# A minibinder at the aromatic face of a Sphingomonas protein

The target is a PEPxxWA-CTERM sorting domain-containing protein from Sphingomonas, possibly a single domain of it: MRKALLGAGVALLLSGTAHAQQHFKFSAHLTSTPGSGVVTGTFDGTLNGNLITNLSNIYVFVDGAAFNSNGALYNFAFNLSDTSWTGNAAVASLDGTQNNFLFSDGDVANYQPYTGYFYSLSNYVDIAIMQSTSANFFANSPSSFRAELVPEPASWTLMIGGFGLVGAALRQRRSMRVRFA

The starting design is a 68-residue minibinder: MSELQKQQIDFYLEKIVEIIEENKKRSGGSGSLNLTTEEITAILLLIALIVNTIKTYEKEQAEKEKKQ

The binder's helices lie across a surface of strands and loops rich in aromatic side chains. Helix 1 meets the target's Y117, I129 and F137, while helix 2 runs from Y124, across F78, W85 and Y119, to the loop carrying Y111 and P113. Residues numbered 68 or below are the binder's unless marked otherwise, and higher numbers are the target's.

Every structure and outcome here is computed, and no binding has been measured. Each mutant is made from the best design so far and compared with it.

## Helix 1 and the central strands

The first mutant combines Q8R, N23D and Y57W. Q8 rests on I129 and F137, whereas N23 and Y57 have no steady partner. The set is predicted to be neutral and is not kept. R8 retains both contacts and adds hydrogen bonds to the backbone of Y114 and T115, but E60 leaves P113. The other new residues stay clear of the target.

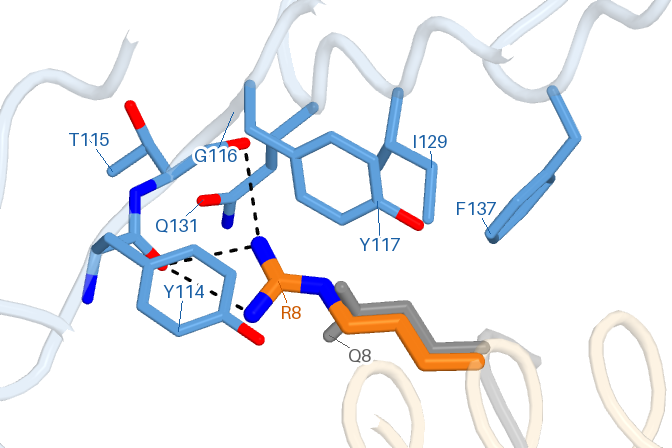
Q8R near the target's Y114, T115, I129 and F137, with the old side chain gray, the new one orange and target residues blue. The close-ups each come from a single predicted structure, whose polar contacts are dashed; only those that persist from model to model count as bonds in the text.

F11Q, L45M and K55I alter residues that touch I129 and F137 (F11), F78, W85 and Y119 (L45), and Y111 (K55). This mutant is predicted to bind far worse, with no reliable placement on the target. Losing F11's hydrophobic ring may contribute, though the swaps cannot be separated.

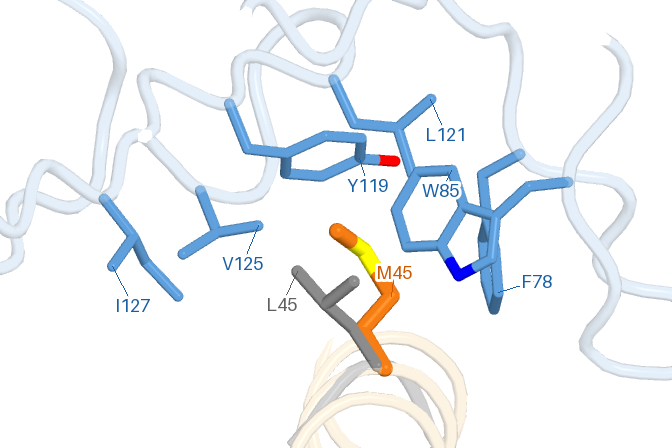
L45M, overlaid on the earlier pose, beside F78, W85 and Y119.

Q8T alone shortens the side chain lying on I129 and F137. It is predicted to be deleterious, and the binding geometry becomes uncertain. Branched threonine probably lacks the reach that glutamine and arginine share.

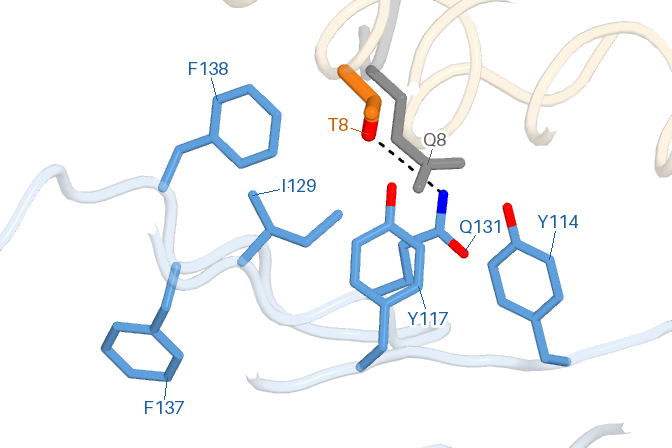
Q8T near Y114, I129 and F137.

Next come F11Y, L49W and N52S, at positions contacting I129 and F137, Y117, and Y111, respectively. Predicted binding is much worse, and no dependable pose emerges. The larger rings may crowd the interface, or serine may cover too little of Y111.

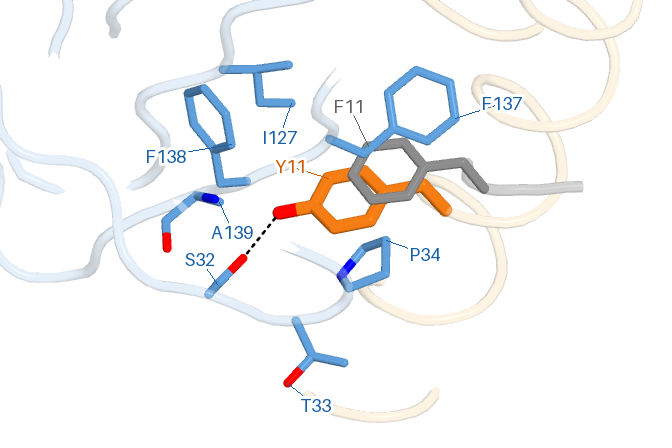
F11Y near I127, F137, F138 and A139.

L4F, L45S and N52Y replace a leucine on Q131 and F137, another on F78, W85 and Y119, and an asparagine on Y111. Together they are predicted to be beneficial, and all are carried forward. F4 lies on I129 and Q131, and S45 still touches F78 while hydrogen-bonding to Y119. Y52 nestles against V108, Y111 and Y114 and bonds to the backbone of Q112. A tyrosine ring plausibly suits this aromatic loop, but no swap can take sole credit.

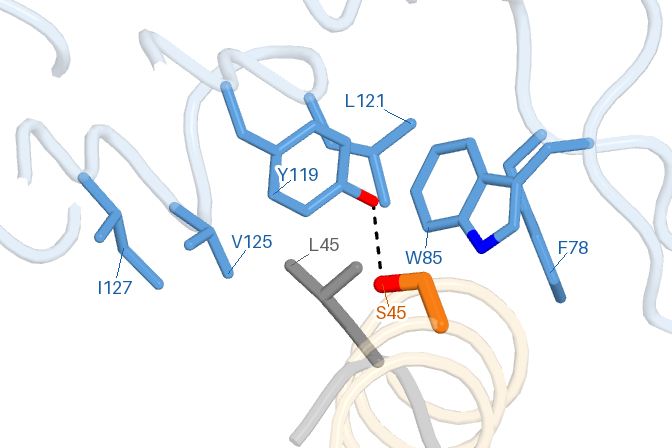
L45S beside F78, W85 and Y119.

## The middle of helix 2

A42L, L46I and L49F change the residues that touch Y124, graze I127, and rest on W85 and Y119, respectively. The mutant is predicted to bind worse. L42 adds V125, I46 has no steady partner, and F49 keeps W85 but trades Y119 for L102 and Y117. A48 loses W85, so the added bulk may disturb the seating of the helix.

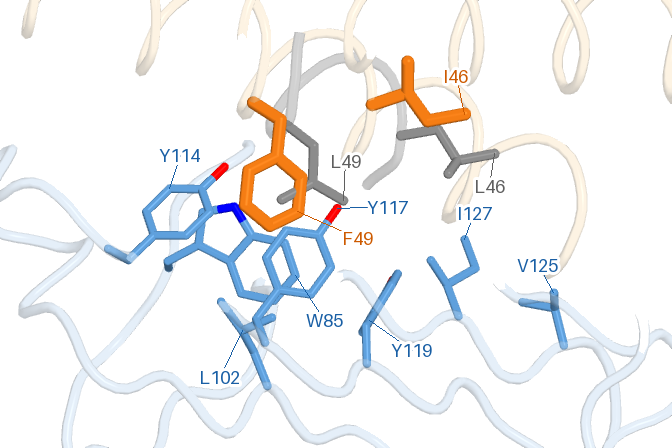
L49F and L46I near W85, L102, Y117, Y119 and I127.

S45D puts a charge where serine touches F78 and hydrogen-bonds to Y119. The swap is predicted to be strongly deleterious, leaving no credible pose. Both leucine and serine have been accommodated here, so the likely cost is stripping water from a carboxylate among aromatic rings.

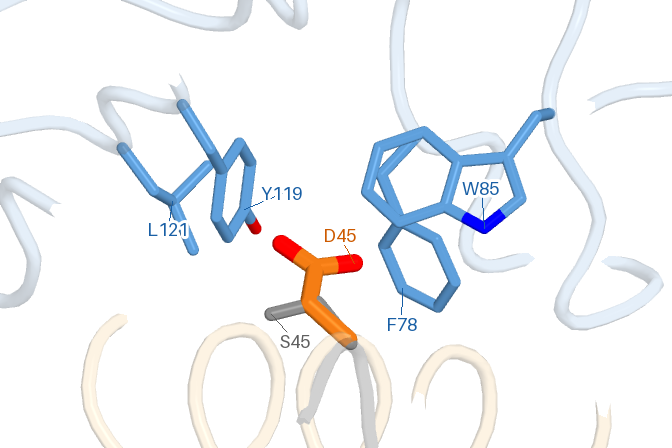
S45D, overlaid on the earlier pose, beside F78, W85 and Y119.

In the mutant with E22P, L46E and K55H, the old residues are clear of the target, brushing I127, and resting on Y111, in that order. Predicted binding falls sharply, and the binder finds no convincing position. Proline could break helix 1, and glutamate may be unwelcome near I127.

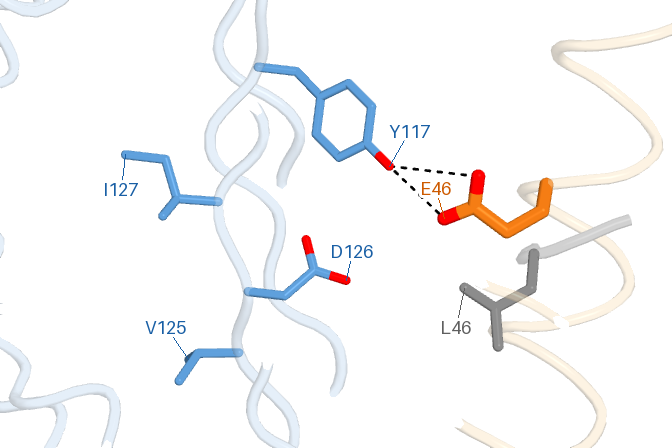
L46E near Y117, V125, D126 and I127.

## The Y124 edge and neighbouring strands

E38K reverses the charge of a residue lying against Y124. It is predicted to be beneficial, and this mutant becomes the best design so far. K38 has no steady target contact. Y52 gains W85, while A48 loses it and Y12 loses its hydrogen bond to Y117. These contacts do not explain the gain.

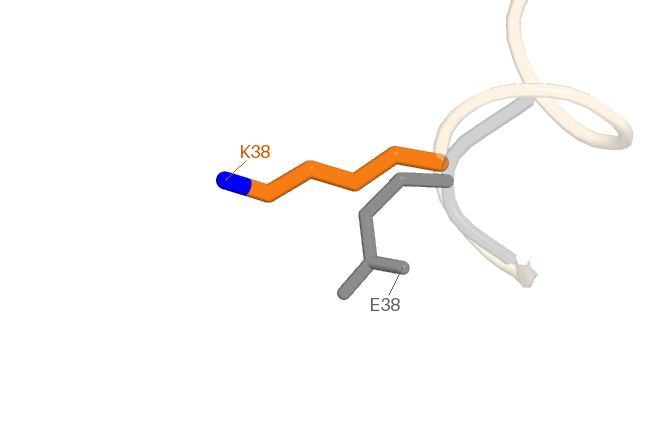
E38K, with the old binder overlaid on the new pose and no target residue close enough to draw.

T37E, A42I and T53V come next. Of the old residues, only A42 has a steady partner, now V125. The combination is predicted to bind worse. I42 spreads over L121, Y124 and V125, V53 grazes Y114, and E37 stays free. Y12 and K15 both lose I127, suggesting that the gains come at helix 1's expense.

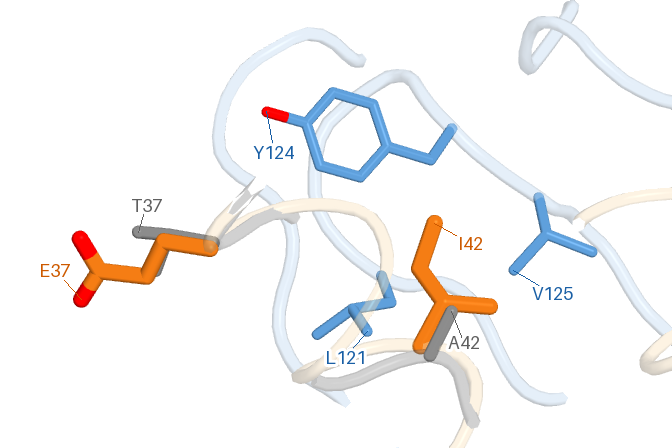
A42I and T37E near L121, Y124 and V125, with the old binder overlaid on the new pose.

A42I by itself enlarges that same alanine on V125. The prediction is strongly deleterious. I42 touches only Y124, and again Y12 and K15 lose I127 and Y52 leaves W85. In this background, isoleucine seems to unsettle packing well beyond its own position.

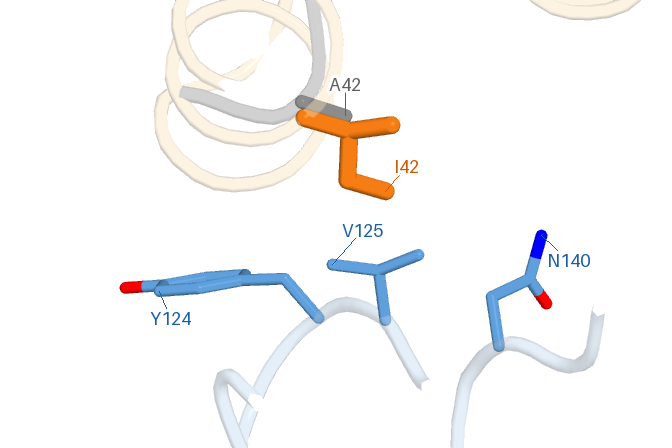
A42I near Y124, V125 and N140, with the old binder overlaid on the new pose.

F11Y adds a hydroxyl to the ring now resting on I127, I129 and A139. Binding is predicted to worsen. Y11 keeps I127 but exchanges the others for F138, perhaps because a polar tip fits this hydrophobic patch poorly.

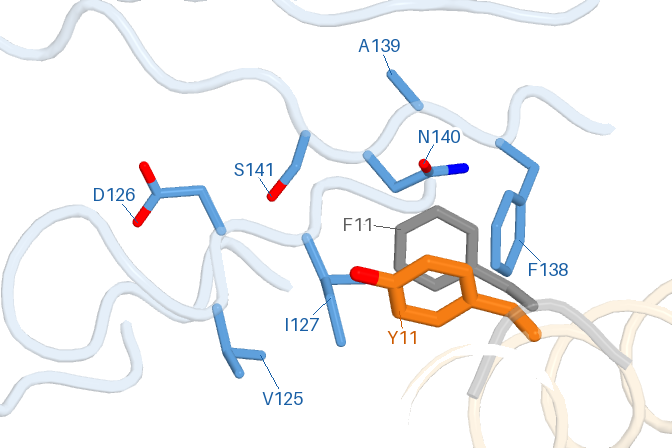
F11Y near I127, F138 and A139.

Y12R, K15R and A42P are tried together. Y12 bonds to Y119 and lies on I127 and I129, K15 touches V125, I127 and S141, and A42 touches V125. The mutant is predicted to bind far worse, and its pose shifts. R12 bonds to Y117, R15 only grazes Y124 and N140, and P42 meets Y124. Lost cover over I127 and a proline within helix 2 are both plausible causes.

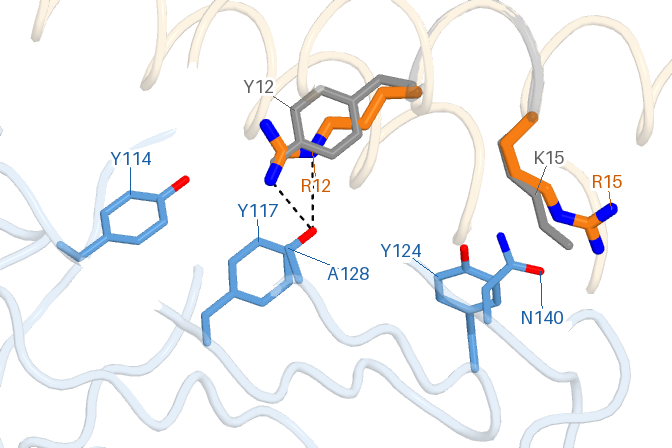
Y12R and K15R near Y117, Y124 and N140, with the old binder overlaid on the new pose.

S45P, L46N and L49E act on a serine now only brushing F78 and its neighbours, a leucine on V125, and a leucine on F78 and L121. They are predicted to be highly deleterious, and no pose is trustworthy. The set probably both distorts the helix and strips its hydrophobic face.

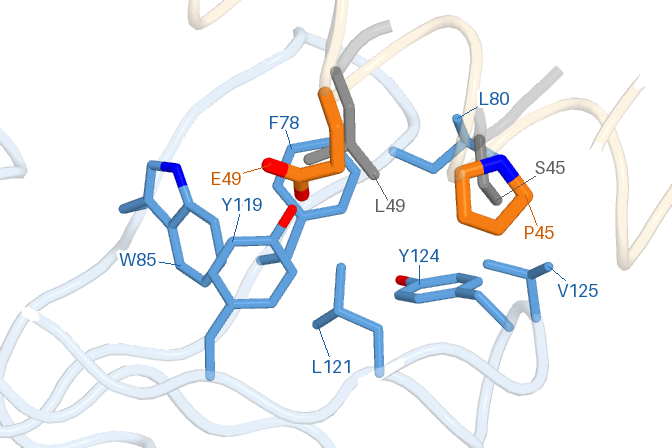
L49E and S45P, overlaid on the earlier pose, near F78, W85, Y119 and L121.

## The Y111 loop and the flanks of helix 2

Y12L, A42I and T56V replace the tyrosine on Y119, I127 and I129, the alanine on V125, and a threonine on Y111. This mutant is predicted to bind better and is carried forward. L12 lightly touches Y117 and I127, I42 lies on L121 and Y124, and V56 covers Y111, P113 and Y114. K38 now reaches S122 and Y124. Since A42I alone is predicted to be harmful, its companions evidently matter: a smaller residue 12 may make room for repacking, and nonpolar valine may suit the loop's rings.

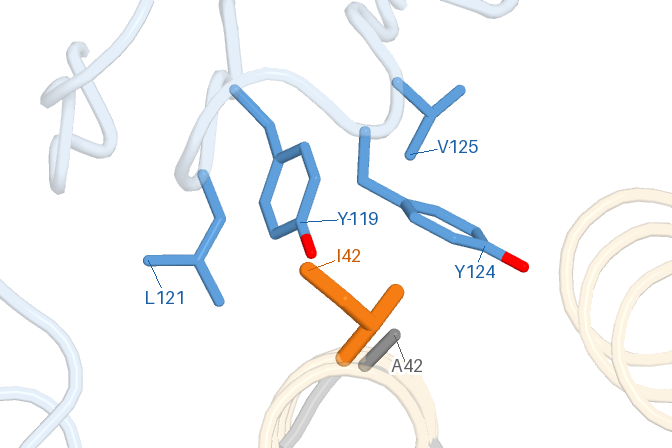
A42I near Y119, L121, Y124 and V125, with the old binder overlaid on the new pose.

K59E replaces a lysine that hydrogen-bonds to the backbone of N110. The swap is predicted to be deleterious. E59 merely grazes Y111, and V56 loses Y114. Glutamate cannot donate a hydrogen bond to a backbone carbonyl, which likely loosens this end of the helix.

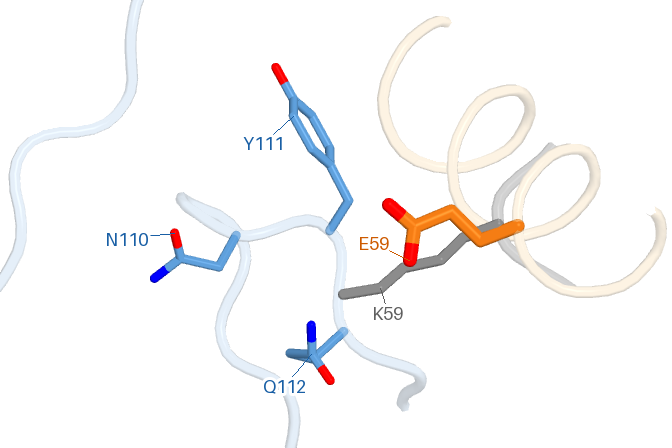
K59E beside N110, Y111 and Q112.

L12F, I42L and A48Y involve residues that skim Y117 and I127, rest on L121 and Y124, and skim F78, T83 and W85, respectively. Worse binding is predicted. F12 meets Y117 and I129, L42 meets Y119, Y124 and V125, and Y48 reaches S84, W85 and V108. However, L49 loses Y119 and I19 loses Y124, so the larger rings may displace existing packing.

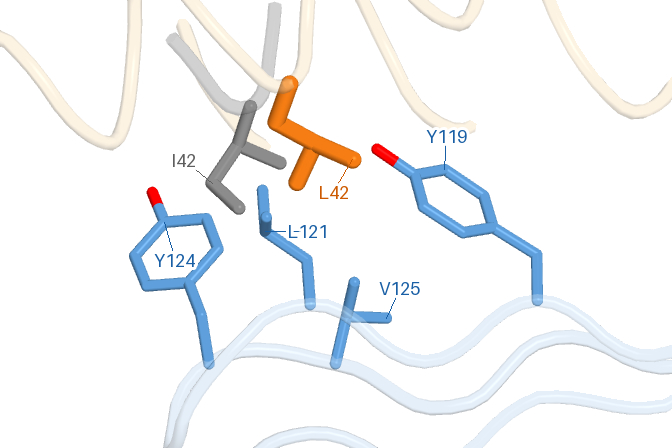
I42L near Y119, L121, Y124 and V125.

K15Y, L44R and L46G change a lysine grazing I127 and A139, a leucine on F78, and a leucine on Y119. The set is predicted to be deleterious. Y15 settles on V125 and A139, and R44 turns to L80 and bonds to its backbone, while G46 touches nothing steadily. These gains may not repay the lost leucine packing and glycine's weak preference for helices.

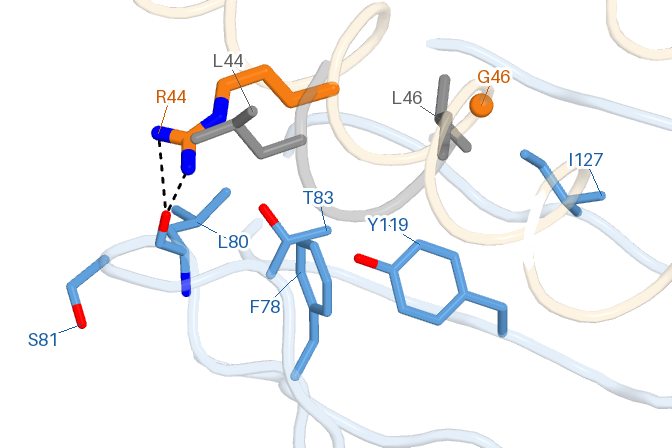
L44R and L46G near F78, L80, Y119 and I127.

## What the target asks of a binder

The best design overall carries L4F, Y12L, E38K, A42I, L45S, N52Y and T56V. It has a confidently modelled interface and is predicted to bind far better than the start.

Its sequence is: MSEFQKQQIDFLLEKIVEIIEENKKRSGGSGSLNLTTKEITIILSLIALIVYTIKVYEKEQAEKEKKQ

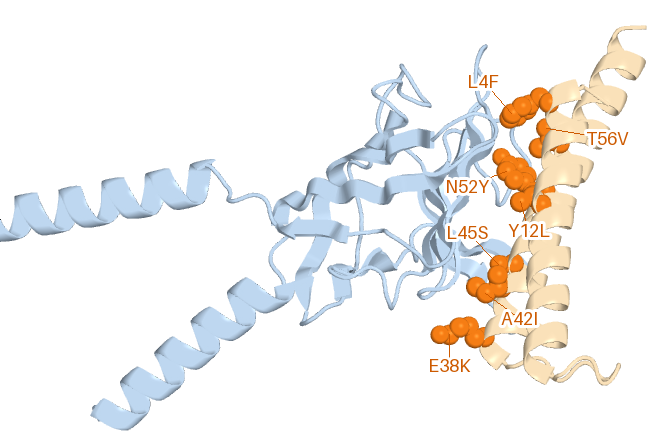
The final complex, with the target pale blue, the binder pale orange and side chains that differ from the start as orange spheres.

On helix 1, the predictions favor phenylalanine at 4 and 11, over I129 and F137, and a long polar side chain at 8. In the centre they favor leucines at 44, 46 and 49 against F78, W85, Y117 and Y119, with a small, uncharged serine at 45 bonding to Y119. At the Y111 loop they favor tyrosine at 52, valine at 56 and a hydrogen-bond donor such as lysine at 59. By Y124, lysine is preferred to glutamate at 38, while isoleucine at 42 is favored only alongside L12 and V56. Most of these preferences come from combined swaps and remain tentative.

Single swaps argue against threonine at 8, tyrosine at 11 and acidic residues at 45 or 59. Combined swaps also caution against proline or glycine within the helices, polar replacements for the central leucines, and extra bulk that displaces existing packing.